The target is an OmpH family outer membrane protein from Bacteroidota.

Target sequence: MKSFLVASVLMLSGAAVYAQDFESDLKKMNEQIESAYKDKKVTMVEYGKLMREQDLIKAALEKAKADDVMTSDEKNRINSRIIRSKKRLAKYKTNREVY

The starting design is a helical minibinder of 83 residues: SIRDKIEDAVEDILFAVMDALDDVIYGELGLSREEALEAASEIISFSESLASIAKRLKFDLLAKFAEDLKEEAKAFYEKLASQ

Predicted complex (target, then binder):
């Protein structure tokens, strides 16, 4: 009984994850990147790499919305790119160049 | 579309190249200086090839991405070679 209810909640939670507001996520990500650069937590090169990734995600999102109603696969791809970008920002804020 | 799938594949390759360059720059591969120079040189050549492919296919944002990776790898190569 409890395992069935937990599984049902997890399936619904998964569906809710796919209903993210990608525009809001990108705006928040942009603000975090700008803040990290202003606070000197990332270098100018790292900032440029993060901003290029943001531009690519935005272009992919606009293309997906313009061509058709977004499929689950398109939503998953966009979400994965946002997650990848968040991880990259976190890495750059803690990494030191070795050479 | 087939064009969209090709564009997605080129983009995935470019992100893999960026990750490889990051691993070289931040020393996550444990490369010697000479190995890092060689890796950077290979990344320069591969990025140039990807830029050419993206330009021919009219993937303008991906072509710029590839050129930027090439220039970053070149800058790293020149910095490391001068040490």
């Amino acid at each position: 009984m409890k395992s069935f209810l937990v599984a049902s909640v997890l399936m619904l939670s998964g569906a809710a994850v796919y209903a993210q507001d990608f525009e809001s996520d990108l705006k928040k990500m942009n603000e975090q990147i700008e803040s990290a650069y202003k606070d000197k937590k990332v270098t100018m090169v790292e900032y440029g790499k993060l901003m290029r990734e943001q531009d690519l995600i935005k272009a992919a999102l606009e293309k997906a919305k313009a061509d058709d109603v977004m499929t689950s696969d398109e939503k998953n791809r966009i979400n994965s790119r946002i997650i990848r970008s968040k991880k990259r920002l976190a890495k750059y804020k803690t990494n030191r160049e070795v050479y | 579309s087939i064009r969209d799938k090709i564009e997605d594949a080129v983009e995935d390759i470019l992100f893999a190249v960026m990750d490889a360059l990051d691993d070289v720059i931040y020393g996550e591969l444990g490369l010697s200086r000479e190995e890092a120079l060689e890796a950077a040189s290979e990344i320069i050549s591969f990025s140039e090839s990807l830029a050419s492919i993206a330009k021919r296919l009219k993937f303008d944002l991906l072509a710029k991405f590839a050129e930027d990776l090439k220039e970053e790898a070149k800058a790293f190569y020149e910095k490391l070679a001068s040490q």

The site is a mostly helical surface rich in positive charge. Target K49, R52, K63, R77, R81, R84, R88 and K91 share it with a few acids, such as E46 and E53, and with nonpolar surface from V45, L56 and Y92. A terminal loop, N95 to Y99, completes it. The binder meets the site mainly through its first and third helices. Structures and changes in binding are all computed here, and none has been measured. Each variant is compared with the parent, the best design up to that point.

The L69K variant, in the binder's third helix, is predicted to bind about as well as the parent. The leucine has no persistent contact with the target, and the lysine only grazes target K49, probably too lightly for the like charges to matter. The swap is not kept.

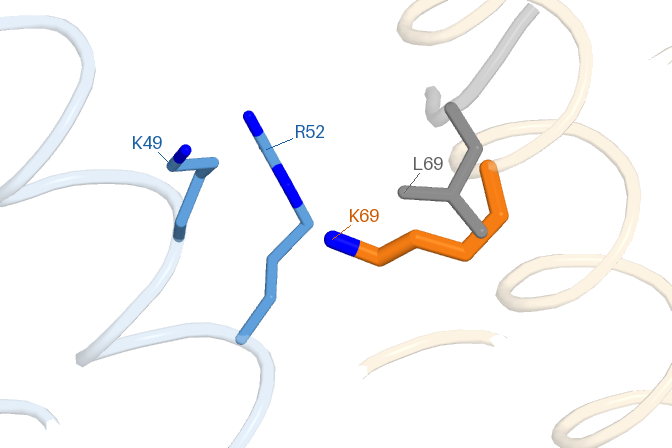
Binder L69K with target K49 and R52, showing the old side chain in gray, the new one in orange and target residues in blue. Only one of the repeated predictions is pictured each time, with dashes for its possible hydrogen bonds; the text goes by what most predictions agree on, which may be fewer bonds.

With D22G/L62V, the modelled interaction gets far weaker. In the parent, first-helix D22 forms salt bridges with target K49 and R88, and both hydrogen-bonds to and rests against target Y92. Third-helix L62 merely brushes target L56. The variant cannot be placed reliably on the target, so there are no new contacts to read. Losing the aspartate is the likelier cause, and glycine may also loosen the helix, but this pair does not separate the swaps.

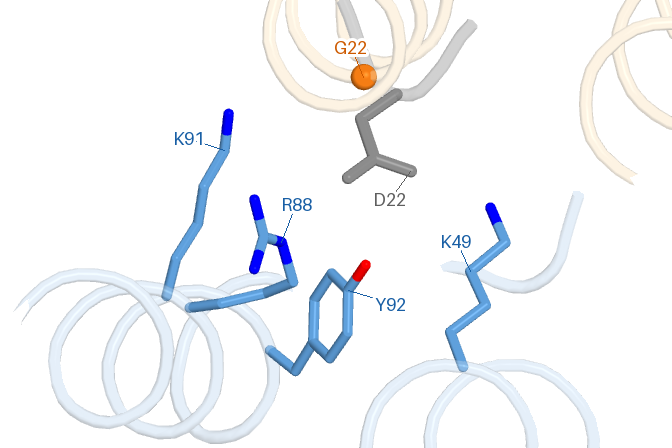
Binder D22G with target K49, R88, K91 and Y92.

D68A, in the third helix, is predicted to be tolerated, without improving on the parent. The aspartate's salt bridge to target R52 gives way to alanine lying against the same arginine, and binder L62 settles onto target L56. Either that bridge is worth little or the new packing makes up for it.

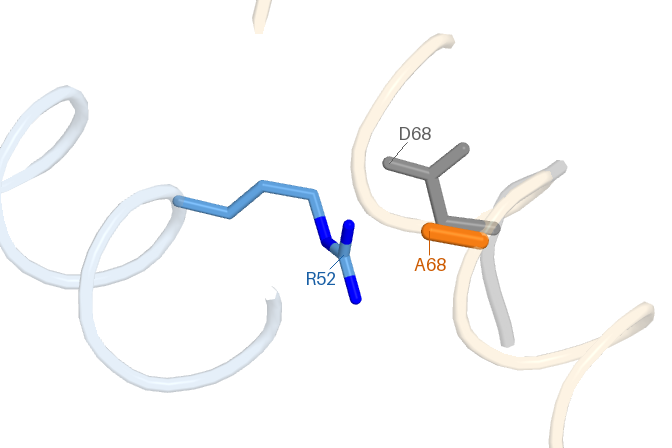
Binder D68A beside target R52.

E7Q/S32I leaves predicted binding essentially unchanged. First-helix E7 pairs with target K63, which the glutamine hardly reaches. In the following loop, S32 skims target Y99, while isoleucine finds no lasting partner. Neither original contact appears essential, and the parent stays.

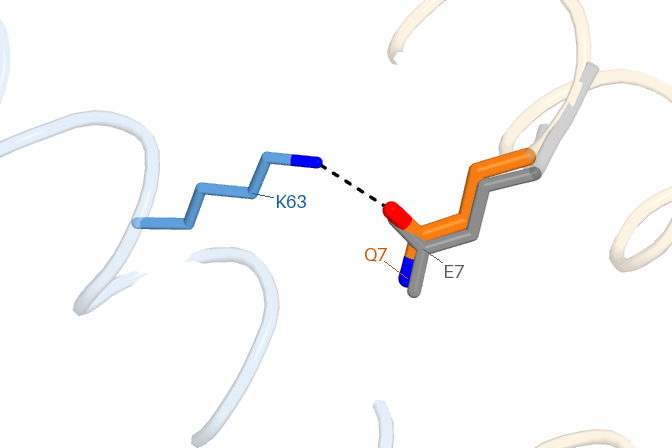
Binder E7Q beside target K63.

G27F/F76Q is also predicted to bind much like the parent. Loop residue G27 lightly touches target V98 and Y99, and third-helix F76 leans on Y99, but neither replacement holds a contact with the target. A large hydrophobic ring presumably offers little at position 27 when it has no surface to cover.

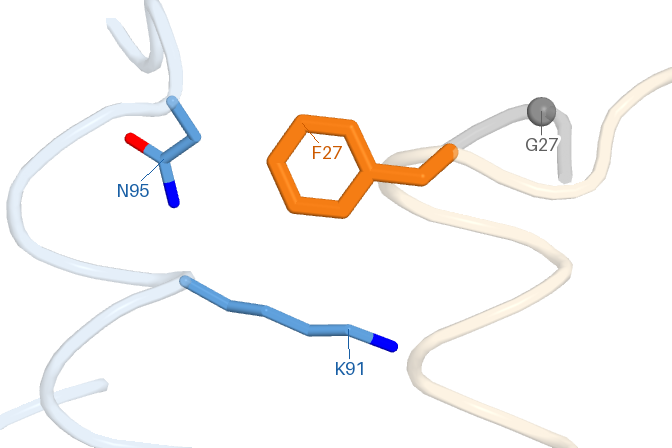
Binder G27F with target K91 and N95, the old binder superposed on the new pose.

For F65Q, in the third helix, the modelled interaction stays about as strong. The phenylalanine lies across target R52 and L56. Glutamine keeps the L56 contact and hydrogen-bonds to the backbone of R52, which may repay the loss of the ring.

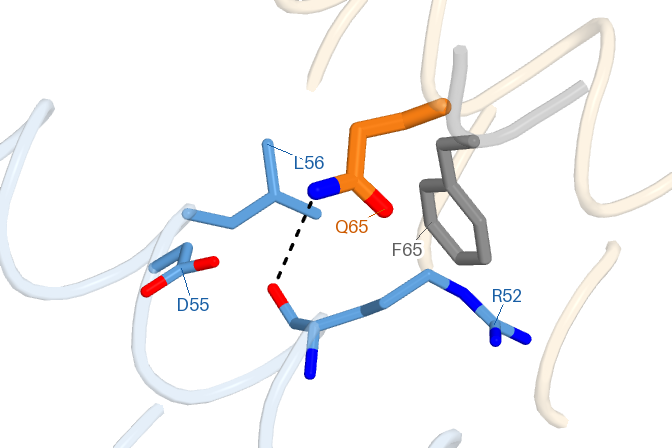
Binder F65Q with target R52, D55 and L56.

A36L, in the second helix, is predicted to be neutral. The alanine sits against target Y99, whereas the larger leucine makes no consistent contact with the target. Adding bulk does not necessarily add interface.

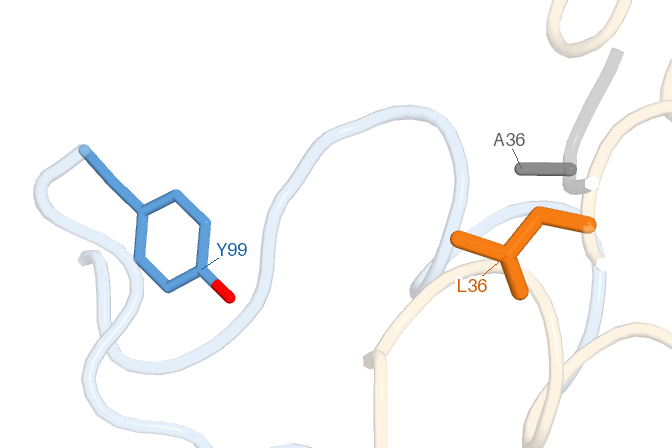
Binder A36L beside target Y99.

G27S makes no appreciable difference to predicted binding. The glycine's faint contacts with target V98 and Y99 disappear, and serine supplies none of its own. Together with the earlier phenylalanine, this suggests that the binder's loop does not depend on glycine here.

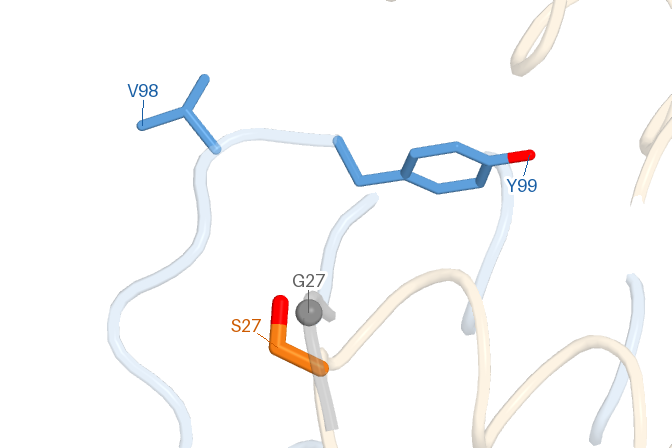
Binder G27S with target V98 and Y99.

The D22V variant is predicted to bind far more weakly. Again no dependable bound arrangement emerges, and this time position 22 is the only change. Valine can neither pair with target K49 and R88 nor accept a side-chain hydrogen bond from target Y92. Glycine lacks the same abilities, so the simplest reading of both variants is that this carboxylate anchors the first helix.

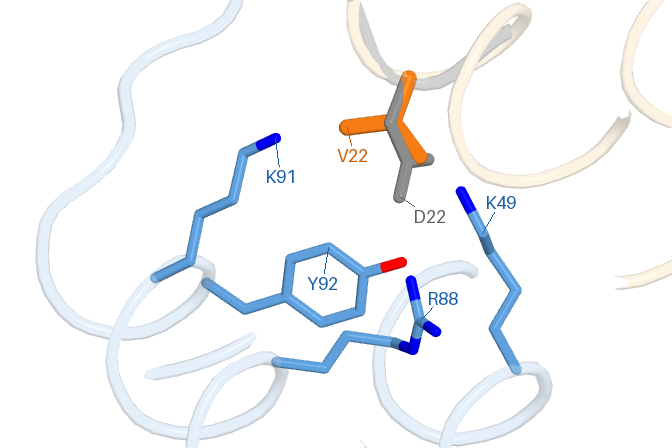
Binder D22V with target K49, R88, K91 and Y92, the variant superposed on the earlier design's pose.

L69A is predicted to bind worse than the parent. Neither leucine nor alanine steadily touches the target, so direct contacts do not explain it. Packing shifts elsewhere, with binder M18 leaving target R88, for example, but that also happens in the tolerated L69K. Since lysine serves and alanine does not, a longer side chain may be needed to support the binder's own helices.

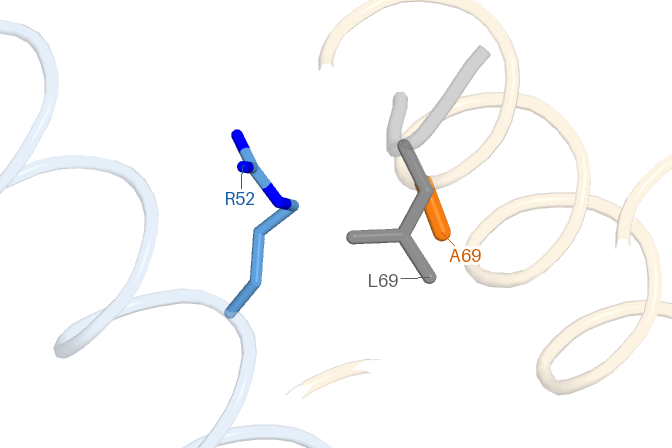
Binder L69A with target R52.

With F15L/K74E, the modelled interaction gets stronger. First-helix F15 lies among target E53, L56, R81 and R84. Leucine keeps all of these but L56 and adds a hydrogen bond to R84 involving the backbone. Meanwhile binder L62 takes up contact with target L56, and binder Y26 gains a hydrogen bond to target N95.

Position 74, in the third helix, has no stable target contact before or after. The smaller leucine may seat the helix better, and the glutamate may help from a distance by making the binder more negative toward a positive site, but their shares cannot be separated. Both swaps are carried forward in the new parent.

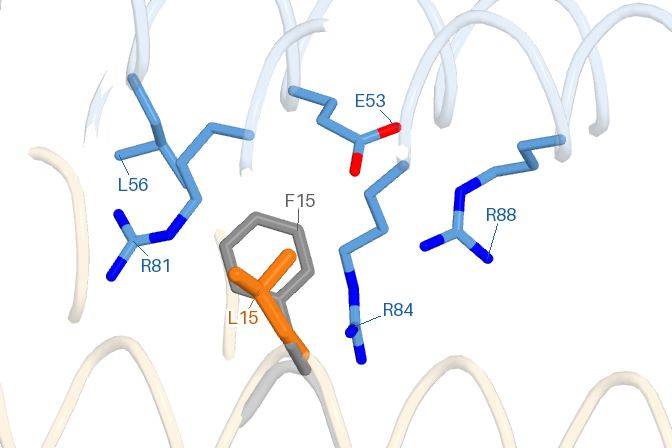
Binder F15L with target E53, L56, R81, R84 and R88.

On this parent, A16R is predicted to bind neither better nor worse. The first-helix alanine just reaches target R84, and the arginine has no regular partner. It probably points toward solvent, where its charge costs little.

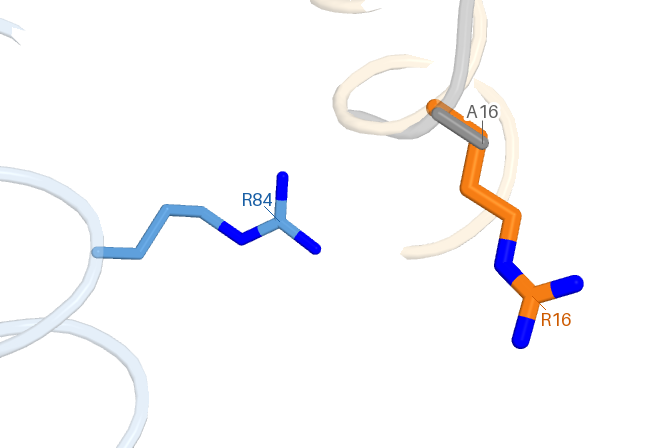
Binder A16R beside target R84.

K64Q, in the third helix, is predicted to be tolerated, with no gain. The lysine lies against target R52 despite their like charges, and glutamine keeps that contact without the repulsion. Any benefit may be offset at the target's terminal loop, where hydrogen bonds to N95 and Y99 are lost. The parent is unchanged.

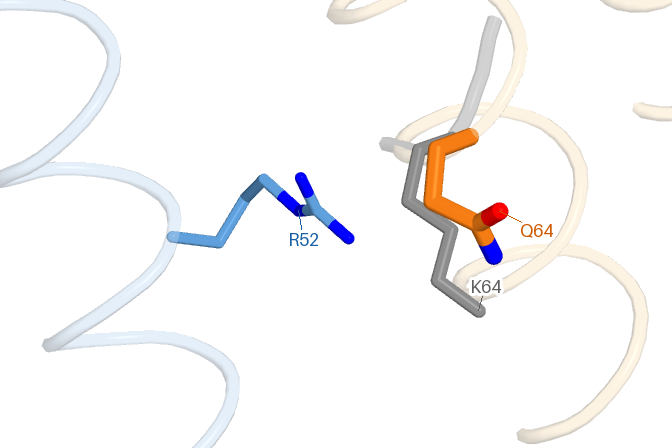
Binder K64Q beside target R52.

E72R/F76V, both in the third helix, is predicted to be severely damaging. Binder E72 rests against target V45 and K49 and forms a salt bridge with the lysine. Arginine keeps the packing but puts positive charge next to K49. Valine gives up the contact of F76 with target Y99, and binder K79 loses its bridge to target E97. Because losing the F76 ring is tolerated in G27F/F76Q, the charge reversal is the stronger suspect, though no variant isolates it.

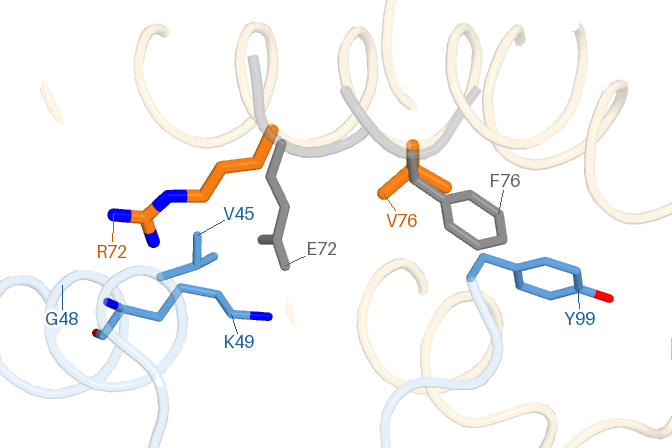
Binder E72R/F76V with target V45, G48, K49 and Y99.

The E11Q variant, in the first helix, is predicted to bind more weakly. The glutamate touches target L56 and R81 and forms a salt bridge with the arginine. Glutamine stays against R81 but offers only a neutral hydrogen bond, and the L56 contact goes. Binder D8 picks up a bridge to target R81, apparently without making good the loss. As the two side chains are so alike in shape, charge is probably what counts.

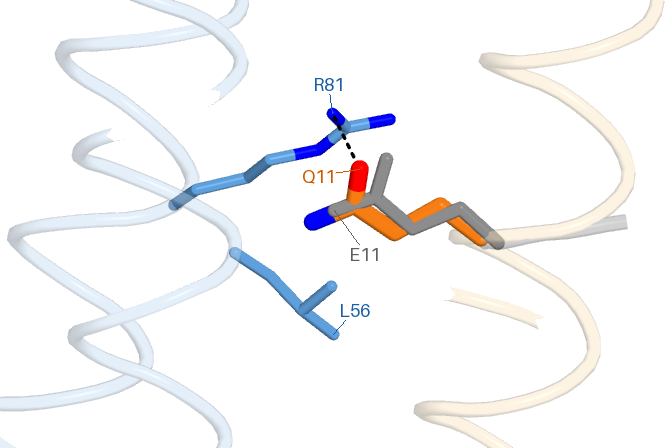
Binder E11Q with target L56 and R81.

Y26K, at the end of the first helix, is predicted to bind more tightly. The tyrosine hydrogen-bonds to target E46 and N95 and lies against Y92, N95 and E97. Lysine gives up some of that packing but forms a salt bridge with E46, stays against N95 and hydrogen-bonds to its backbone. Binder L69 also comes to rest on target K49. The likely lesson is that local charge matters: even on a largely positive site, a lysine can pay when it reaches an acid. This swap is kept.

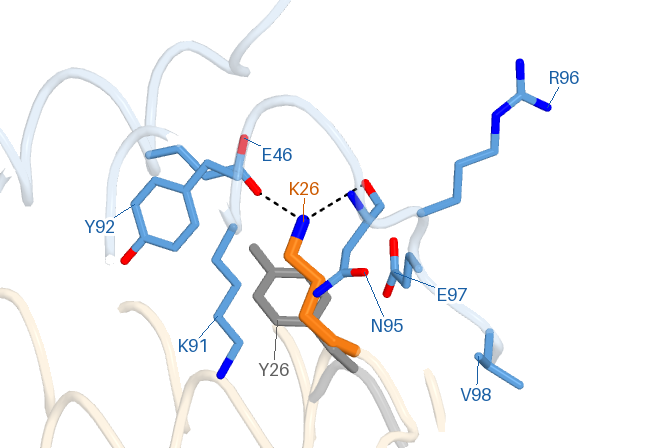
Binder Y26K with target E46, K91, Y92, N95, R96, E97 and V98.

The best design overall is F15L/Y26K/K74E, which has a confidently modelled interface and is predicted to bind far better than the starting design.

Final sequence: SIRDKIEDAVEDILLAVMDALDDVIKGELGLSREEALEAASEIISFSESLASIAKRLKFDLLAKFAEDLKEEAEAFYEKLASQ

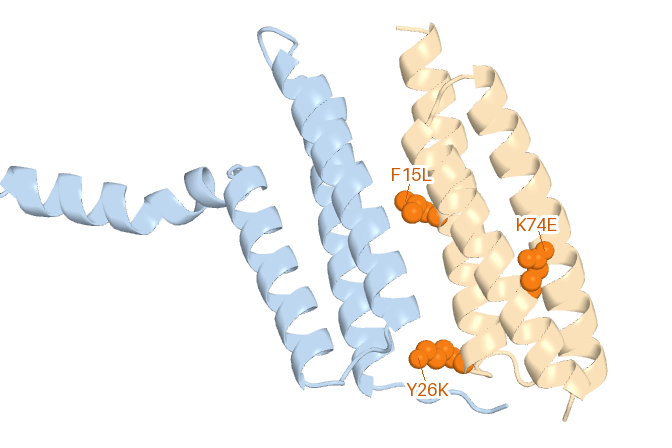
The whole final complex, with the target in pale blue, the binder in pale orange and the side chains changed by F15L/Y26K/K74E as orange spheres.

The predictions favor a binder that lays an acidic first helix along this target's lysines and arginines. The clearest requirement is aspartate at binder position 22, meeting target K49, R88 and Y92, followed by glutamate at 11 against target R81. Glutamate at 72, facing target K49, also looks important, on the evidence of a double swap. Binder D8, D12, D19 and D23 extend the salt bridges, though none is varied. At position 26, where the target presents E46, the preference is for lysine over tyrosine.

Leucine at binder position 15 and glutamate at 74 are favored as a pair, and position 69 does better with leucine or lysine than with alanine. Binder L61, L62 and F65 cover target L56, with glutamine an acceptable substitute at 65, while positions 7, 16, 27, 32, 36, 64 and 68 accept the swaps tried without benefit. The changes the predictions argue against are removing the charge at 22 or 11, cutting 69 back to alanine and, probably, placing a positive side chain at 72.